# A helical minibinder against an ABM domain protein from Oceanospirillaceae

The starting design was a 79-residue minibinder that laid two helices against an ABM domain-containing protein from Oceanospirillaceae.

Target: MIRVLIERNIMDGLEDIYEESVRNILQSAIQAPGFLAGESMKDASNPLRRLTLSKWRSIQDWNNWNNSNQRTELMYKIDPMLSEPEKITILEHA

Starting design: EEERRERAEEEARRRRREFYAEARAELQEKIRPLRRFFAGSGGGSKEGLRAFLKELLELFAARARANDERLARELRERQ

Backbone model:
């Protein structure tokens, strides 16, 4: 079991559109093999810094989703809203 | 051979990254002058601008999809 943290910085003024897009990608991820849980959060001290934290059965299931056509299609709308590329961190229990 | 295939795939990944960097910069330039309109609390003016931005993002998504299809086709034709 692993957790995946995705950090994003969005451009000012795009908050509502970004939140809609993130809901769509999370709803699609629920259908992916190995998805266990996911949530979207924002940095309380910097609201343009956004995070998603998800749980997956395995690193292989995450890689399959991360490289899937489904994720790729949804990310076409998210990537342009980011001031820099997203940062993905794979986390395991210590 | 294997080395030539690997270099072609790496070049395709590099061109894909450059495409997204250019698309992101173009969108940022189009959005920058509009951000002042989003600073207001008026709902009606924000709805029209939000709709415009959604259409712009759909256009970029279509361009990105077309670019990915073009790069994949080019890789197949070289094999």
């Amino acid at each position: 079991m692993i957790r995946v943290l995705i950090e994003r910085n969005i451009m000012d003024g795009l908050e509502d559109i970004y939140e809609e897009s993130v809901r769509n990608i999370l709803q699609s991820a629920i259908q992916a093999p190995g998805f266990l849980a996911g949530e979207s959060m924002k940095d309380a001290s910097n609201p343009l810094r956004r995070l998603t934290l998800s749980k997956w059965r395995s690193i292989q299931d995450w890689n399959n989703w991360n490289n899937s056509n489904q994720r790729t299609e949804l990310m076409y709308k998210i990537d342009p809203m980011l001031s820099e590329p997203e940062k993905i961190t794979i986390l395991e229990h210590a | 051979e294997e080395e030539r295939r690997e270099r072609a795939e790496e070049e395709a990944r590099r061109r894909r990254r450059e495409f997204y960097a250019e698309a992101r910069a173009e969108l940022q330039e189009k959005i920058r002058p509009l951000r002042r309109f989003f600073a207001g609390s008026g709902g009606g003016s924000k709805e029209g601008l939000r709709a415009f931005l959604k259409e712009l993002l759909e256009l970029f998504a279509a361009r990105a999809r077309a670019n990915d299809e073009r790069l994949a086709r080019e890789l197949r034709e070289r094999q």

The binder's first helix reached the target loop bearing Met11, Asp12 and Leu14. Its second helix ran from target Ile17 and Glu20 across a helical face presenting Glu73, Tyr76, Lys77, Pro80 and Met81. Every structure and binding outcome here was computed, and none was measured.

Each design was built on the best so far, the baseline, and compared with it. Changes always refer to binder residues.

## Phe38Leu and Phe60Asp

Phe38Leu with Phe60Asp was predicted to be strongly deleterious. Phe38, on the first helix, had no steady target contact, while Phe60, on the second, rested against target Pro80. The variant could not be placed reliably. Putting a carboxylate beside the nonpolar proline ring was a plausible cost, though the two changes were not separated.

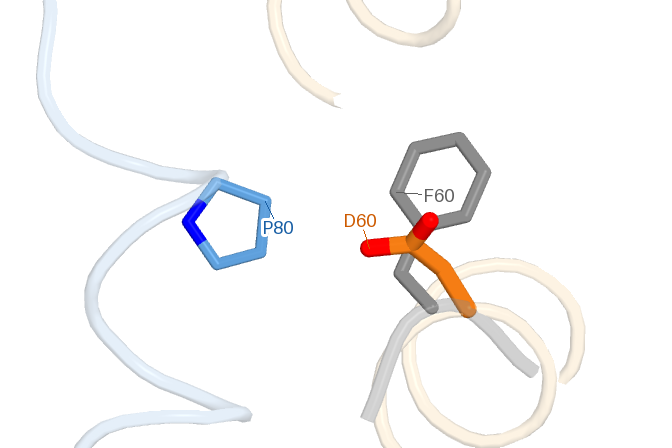
Phe60Asp beside target Pro80, with the old side chain gray, the new one orange and target residues blue. Here and below, any dashes link polar atoms that lie close in one sampled model; the text follows the consensus of the predictions, so the two can differ.

## Ala61Val

Ala61Val was a poorer predicted binder. The alanine methyl on the second helix had sat against target Tyr76, and with valine the complex became uncertain. A branched side chain probably crowded this close approach, and valine also suits a helix less well.

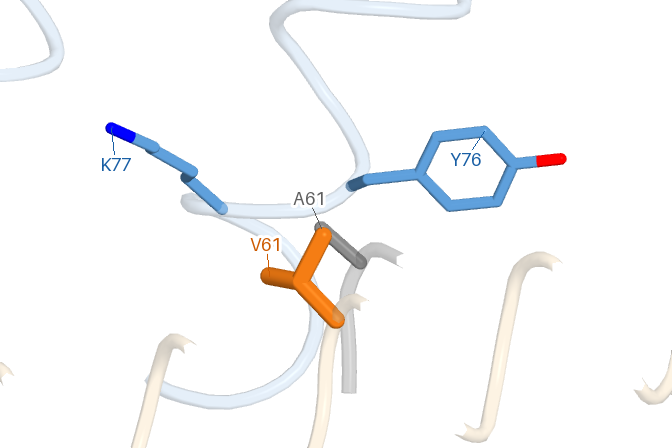
Ala61Val near target Tyr76 and Lys77.

## Arg16Glu, Tyr20Glu, Ala61Glu and Arg65Met

Together, Arg16Glu, Tyr20Glu, Ala61Glu and Arg65Met were predicted to be very harmful. Arg16 had only grazed target Thr72 and Tyr76, but the other three all leaned on Tyr76, and Arg65 also paired with target Glu73. No dependable pose emerged, perhaps because acids now surrounded an aromatic ring and a salt bridge was no longer possible.

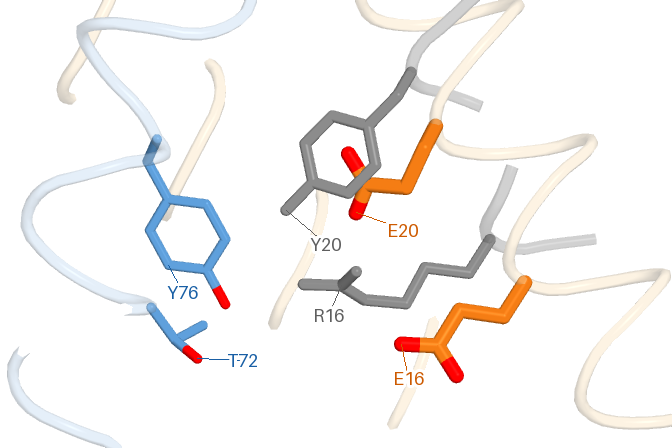
Tyr20Glu and Arg16Glu laid onto the earlier pose, near target Thr72 and Tyr76.

## Arg50Lys, Glu58Ile, Ala64Phe and Asp68Tyr

Arg50Lys, Glu58Ile, Ala64Phe and Asp68Tyr, all on the second helix, gave a much poorer predicted binder. In the baseline, Arg50 touched target Ile17, Glu58 formed a salt bridge with Lys77, and Ala64 and Asp68 met Tyr76, the aspartate through a hydrogen bond. The variant's placement was unresolved. Removing the acids and adding two rings beside Tyr76 could each have contributed.

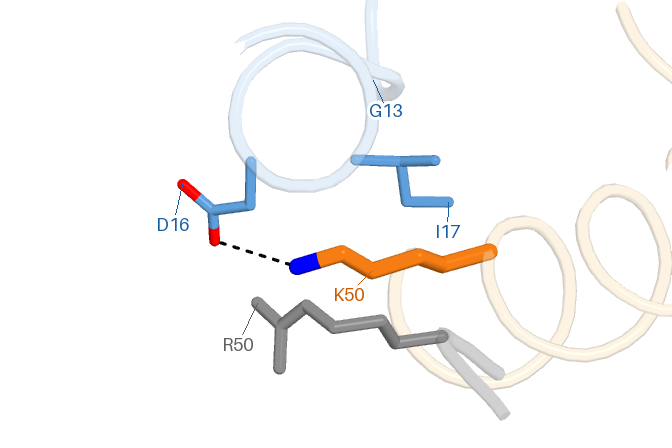
Arg50Lys near target Gly13, Asp16 and Ile17.

## Arg35Asp, Glu58Arg, Ala64Ser and Asp68Asn

The combination of Arg35Asp, Glu58Arg, Ala64Ser and Asp68Asn was predicted to be strongly deleterious. Arg35 had lain against target Asp12 and Glu58 against Lys77, so both reversals risked bringing like charges together. The milder changes altered two partners of target Tyr76. Without a trustworthy pose, repulsion remained only a likely explanation.

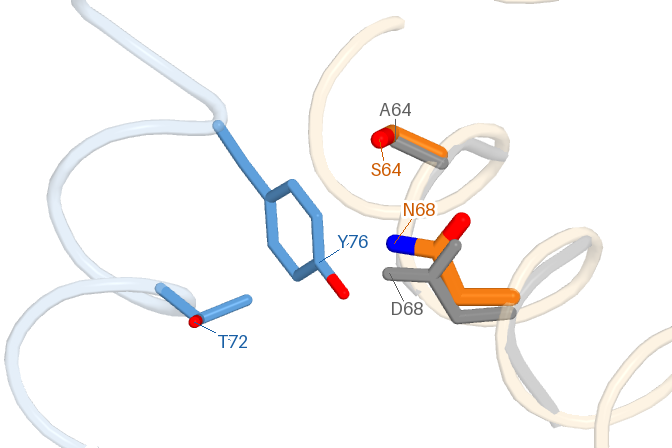
Asp68Asn and Ala64Ser laid onto the earlier pose, near target Thr72 and Tyr76.

## Arg16Lys and Leu27Glu

With Arg16Lys and Leu27Glu, the design was a far poorer predicted binder. The first was a conservative change at the rim. The second put a charge where leucine had spanned target Met11 and Pro80, making it the likelier reason that no convincing complex formed.

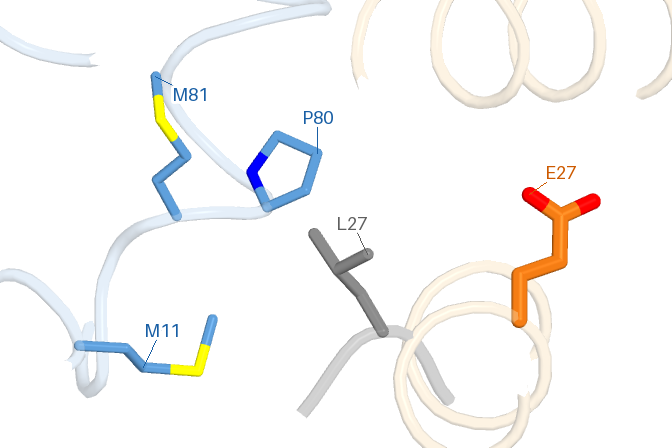
Leu27Glu laid onto the earlier pose, near target Met11, Pro80 and Met81.

## Glu58Asp

Glu58Asp was predicted to be neutral. The shorter acid gave up glutamate's packing against target Lys77 but kept the salt bridge, suggesting that charge mattered more than length here. The starting design remained the baseline.

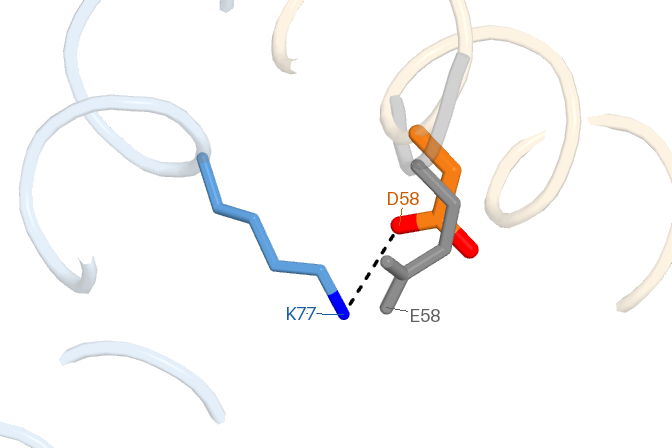
Glu58Asp beside target Lys77.

## Arg16Met and Leu57Val

Arg16Met with Leu57Val was predicted to be harmful. Arg16 was peripheral, whereas Leu57, midway along the second helix, contacted target Pro80 and Met81. Valine may have been too short to fill that nonpolar space, but the pose was uncertain and neither change was tried alone.

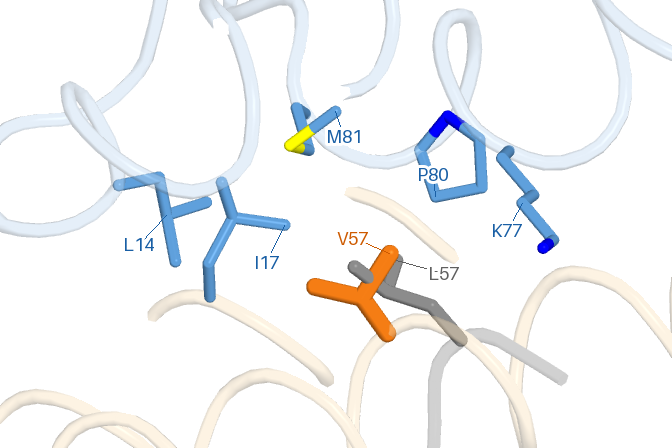
Leu57Val among target Leu14, Ile17, Lys77, Pro80 and Met81.

## Arg65Glu

On its own, Arg65Glu was predicted to be deleterious. The arginine had lain along target Tyr76 and formed a salt bridge with Glu73. The variant had no reliable placement, consistent with an attraction to Glu73 having become a repulsion.

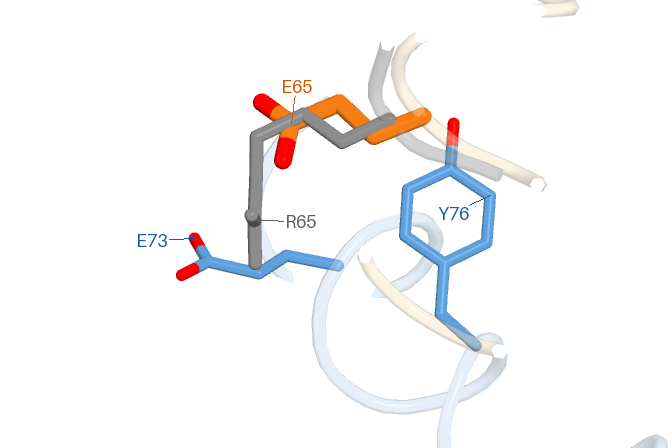
Arg65Glu near target Glu73 and Tyr76.

## Gln28Lys and Lys54Asp

Gln28Lys with Lys54Asp was predicted to be strongly beneficial, and both were carried forward. Lys28 touched target Met11 just as the glutamine had. Position 54 switched partners: lysine had contacted target Ile17 and paired with Glu20, whereas aspartate paired with Lys77.

Binder Leu57 and Ala61 also gained contact with Lys77, and Arg24 with Met11. A second acid may have held the target lysine more snugly against the helix, although the credit belonged to the pair of changes.

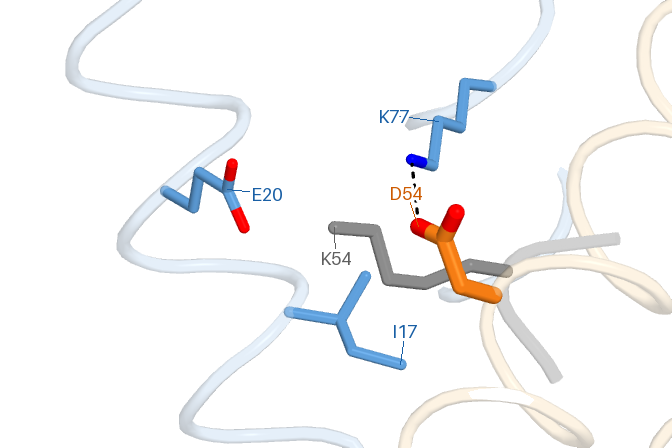
Lys54Asp among target Ile17, Glu20 and Lys77.

## Arg16Trp and Ile31Arg

Arg16Trp and Ile31Arg made a much poorer predicted binder. Arg16 had merely brushed target Tyr76, while Ile31, on the first helix, nestled against Met11 and Leu14. The modelled complex lost definition. A long, charged side chain probably suited that hydrophobic patch badly, though the bulky tryptophan could also have interfered.

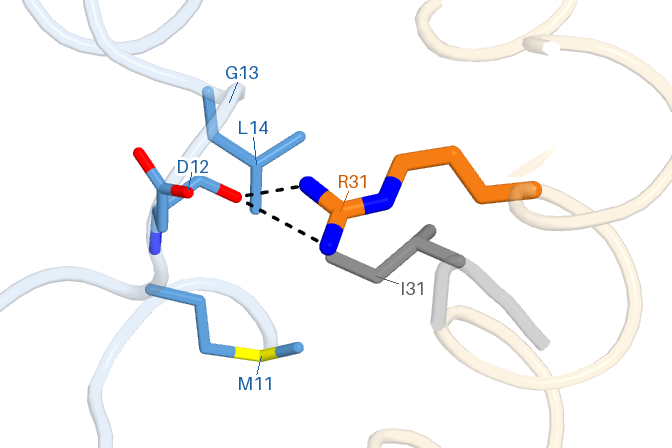
Ile31Arg beside target Met11, Asp12, Gly13 and Leu14.

## Tyr20Phe

Tyr20Phe was predicted to be helpful and joined the baseline. By this stage, the tyrosine on the first helix touched only target Asp79, whereas phenylalanine reached both Asp79 and Tyr76. Dropping the hydroxyl apparently let the ring settle against the target tyrosine. The gain came even though binder Arg24 lost its Met11 contact and its hydrogen bond to the backbone of target Leu82.

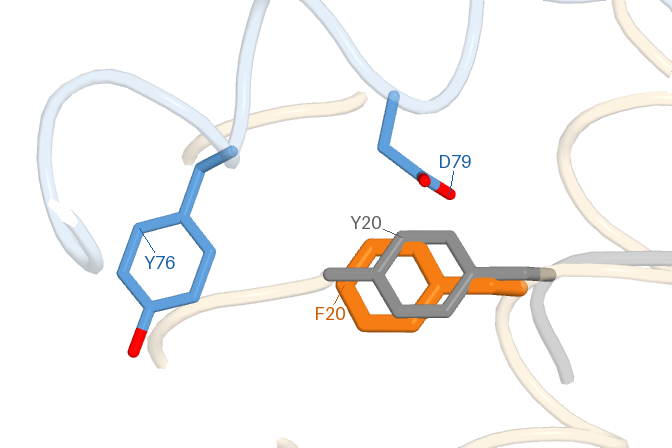
Tyr20Phe beside target Tyr76 and Asp79.

## Pro33Ala and Glu58Asp

Pro33Ala with Glu58Asp was predicted to be deleterious. Neither residue at position 33 made steady target contact, and Asp58 kept the salt bridge to Lys77. Elsewhere, binder Arg24 lost target Pro85, and Phe38, which had come to touch Asp12 and Gly13, lost both. Since Glu58Asp had been neutral earlier, removing the proline may have reshaped the first helix and drawn it away from these loops.

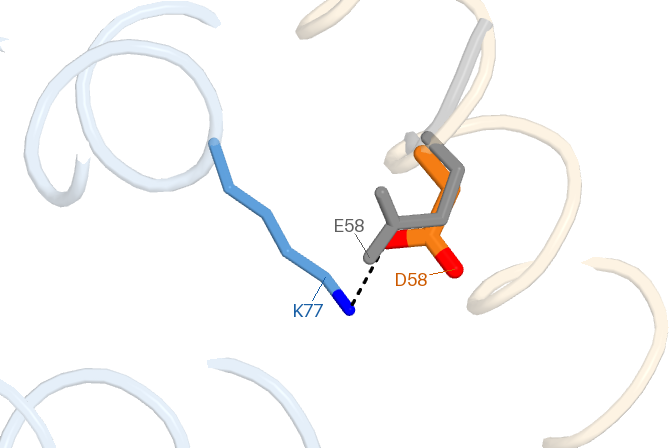
Glu58Asp with target Lys77.

## Ala64Tyr

Ala64Tyr was predicted to be very harmful. Alanine had touched only target Tyr76, while the new ring also reached Asp79 and Pro80, and binder Arg24 regained its hydrogen bond to the Leu82 backbone. However, binder Phe20 lost Tyr76 and Ala61 lost Lys77. The larger side chain seemed to make its contacts by displacing its neighbors.

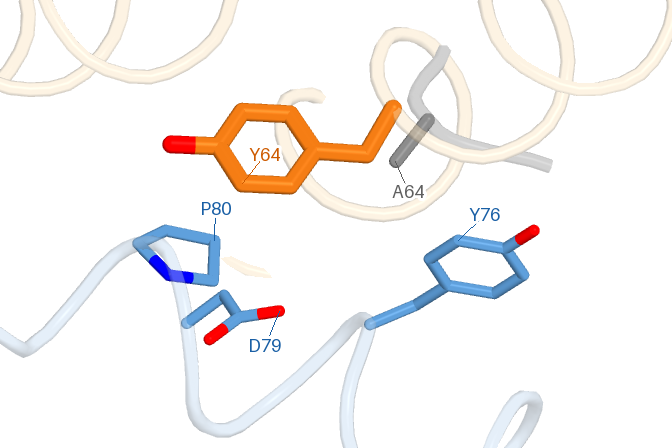
Ala64Tyr against target Tyr76, Asp79 and Pro80.

## Arg13Ala, Leu27Val, Gly44Lys and Glu58Asp

Arg13Ala, Leu27Val, Gly44Lys and Glu58Asp produced a better predicted binder, and all four were kept. Positions 13 and 44 had no steady target contact before or after, though alanine and the replacement of a glycine could favor helical structure. Val27 retained target Met11 but gave up Pro80, and Asp58 still paired with Lys77.

Binder Leu57 picked up Pro80 and Arg50 gained target Asp16, while Leu53 lost Ile17. This looked like modest repacking, with no single change clearly responsible.

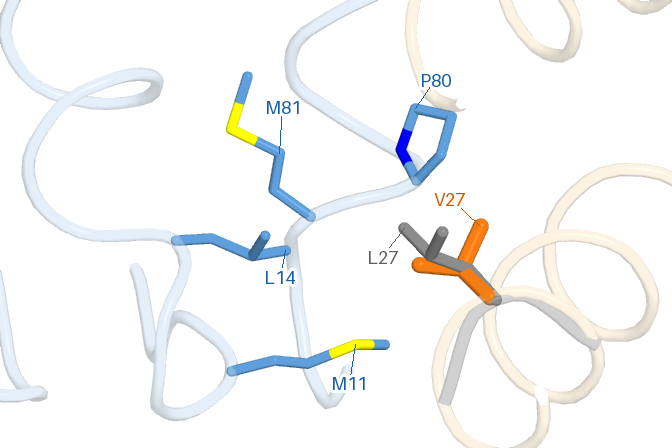
Leu27Val near target Met11, Leu14, Pro80 and Met81.

## Phe60Gln and Ala64Tyr

Phe60Gln with Ala64Tyr was predicted to be harmful. Gln60 kept the contact with target Pro80, and Tyr64 spread across Tyr76, Asp79 and Pro80, adding a hydrogen bond to Asp79. Binder Phe20 again lost Tyr76, and Arg50 lost Asp16. The recurrence suggested that tyrosine at position 64 competed with Phe20 for the same surface.

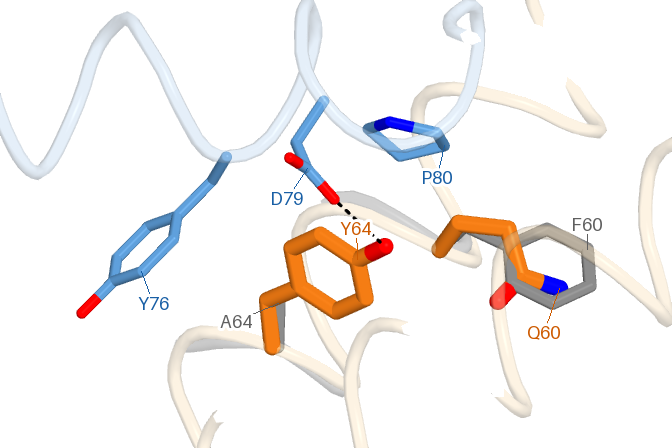
Ala64Tyr and Phe60Gln near target Tyr76, Asp79 and Pro80.

## Arg50Tyr and Leu57Lys

The design carrying Arg50Tyr and Leu57Lys was a far poorer predicted binder. Arg50 had touched target Asp16 and Ile17 and paired with Glu20, while Leu57 sat among Ile17, Lys77, Pro80 and Met81. No credible pose remained. Losing a salt bridge and placing a positive charge in a largely nonpolar site beside Lys77 were both plausible causes.

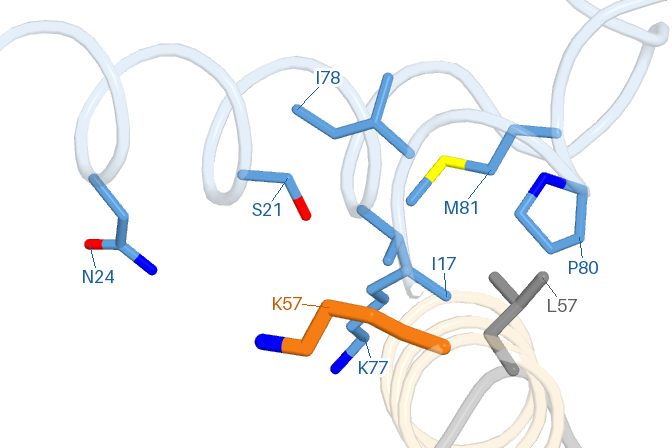
Leu57Lys laid onto the earlier pose, with target residues including Ile17, Lys77, Pro80 and Met81.

## Asp54Trp, Asp58Gln, Arg65Val and Asp68Gln

Asp54Trp, Asp58Gln, Arg65Val and Asp68Gln were predicted to be strongly deleterious as a set. They removed both acids paired with target Lys77 and the arginine paired with Glu73, and altered the hydrogen-bond partner of Tyr76. The complex could not be modelled with confidence. Any relief from moving Asp54's charge away from target Glu20 was presumably outweighed.

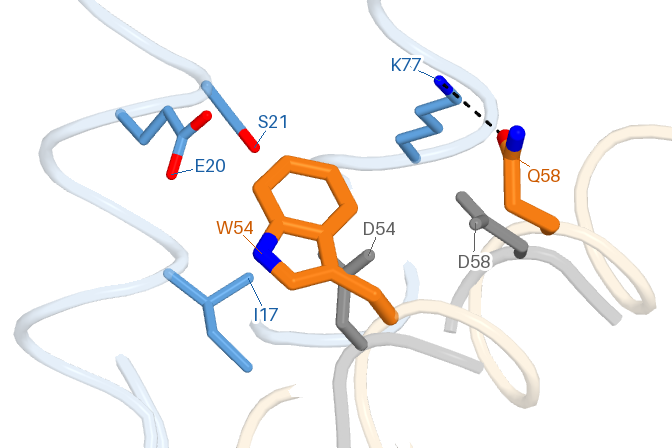
Asp54Trp and Asp58Gln near target Ile17, Glu20, Ser21 and Lys77.

## The final design

The best design overall carried Arg13Ala, Tyr20Phe, Leu27Val, Gln28Lys, Gly44Lys, Lys54Asp and Glu58Asp. It was a far better predicted binder than the start, with a confidently modelled interface.

Final design: EEERRERAEEEAARRRREFFAEARAEVKEKIRPLRRFFAGSGGKSKEGLRAFLDELLDLFAARARANDERLARELRERQ

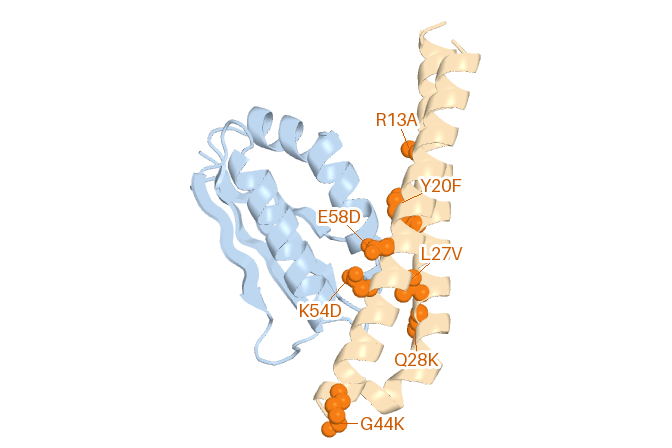
The final complex, with the target pale blue, the binder pale orange and side chains that differ from the start as orange spheres.

## What this target wants

The predictions favored a nonpolar center: binder Leu57 among target Ile17, Pro80 and Met81, Phe60 against Pro80, and Val27, Ile31 and Leu53 covering Met11 and Leu14. Around target Tyr76, they favored phenylalanine at binder position 20, small alanines at 61 and 64, and a hydrogen bond from Asp68.

Complementary charges framed that center. Binder Asp54 and Asp58 paired with target Lys77, with either acid serving at position 58, while Arg24, Arg50 and Arg65 paired with target Asp79, Glu20 and Glu73, respectively.

The predictions argued most directly against valine at binder position 61, tyrosine at 64 and an acid at 65. Less certainly, because the changes came in groups, they disfavored charges at 27, 31, 57 and 60, removal of Pro33, and loss of the acids facing target Lys77.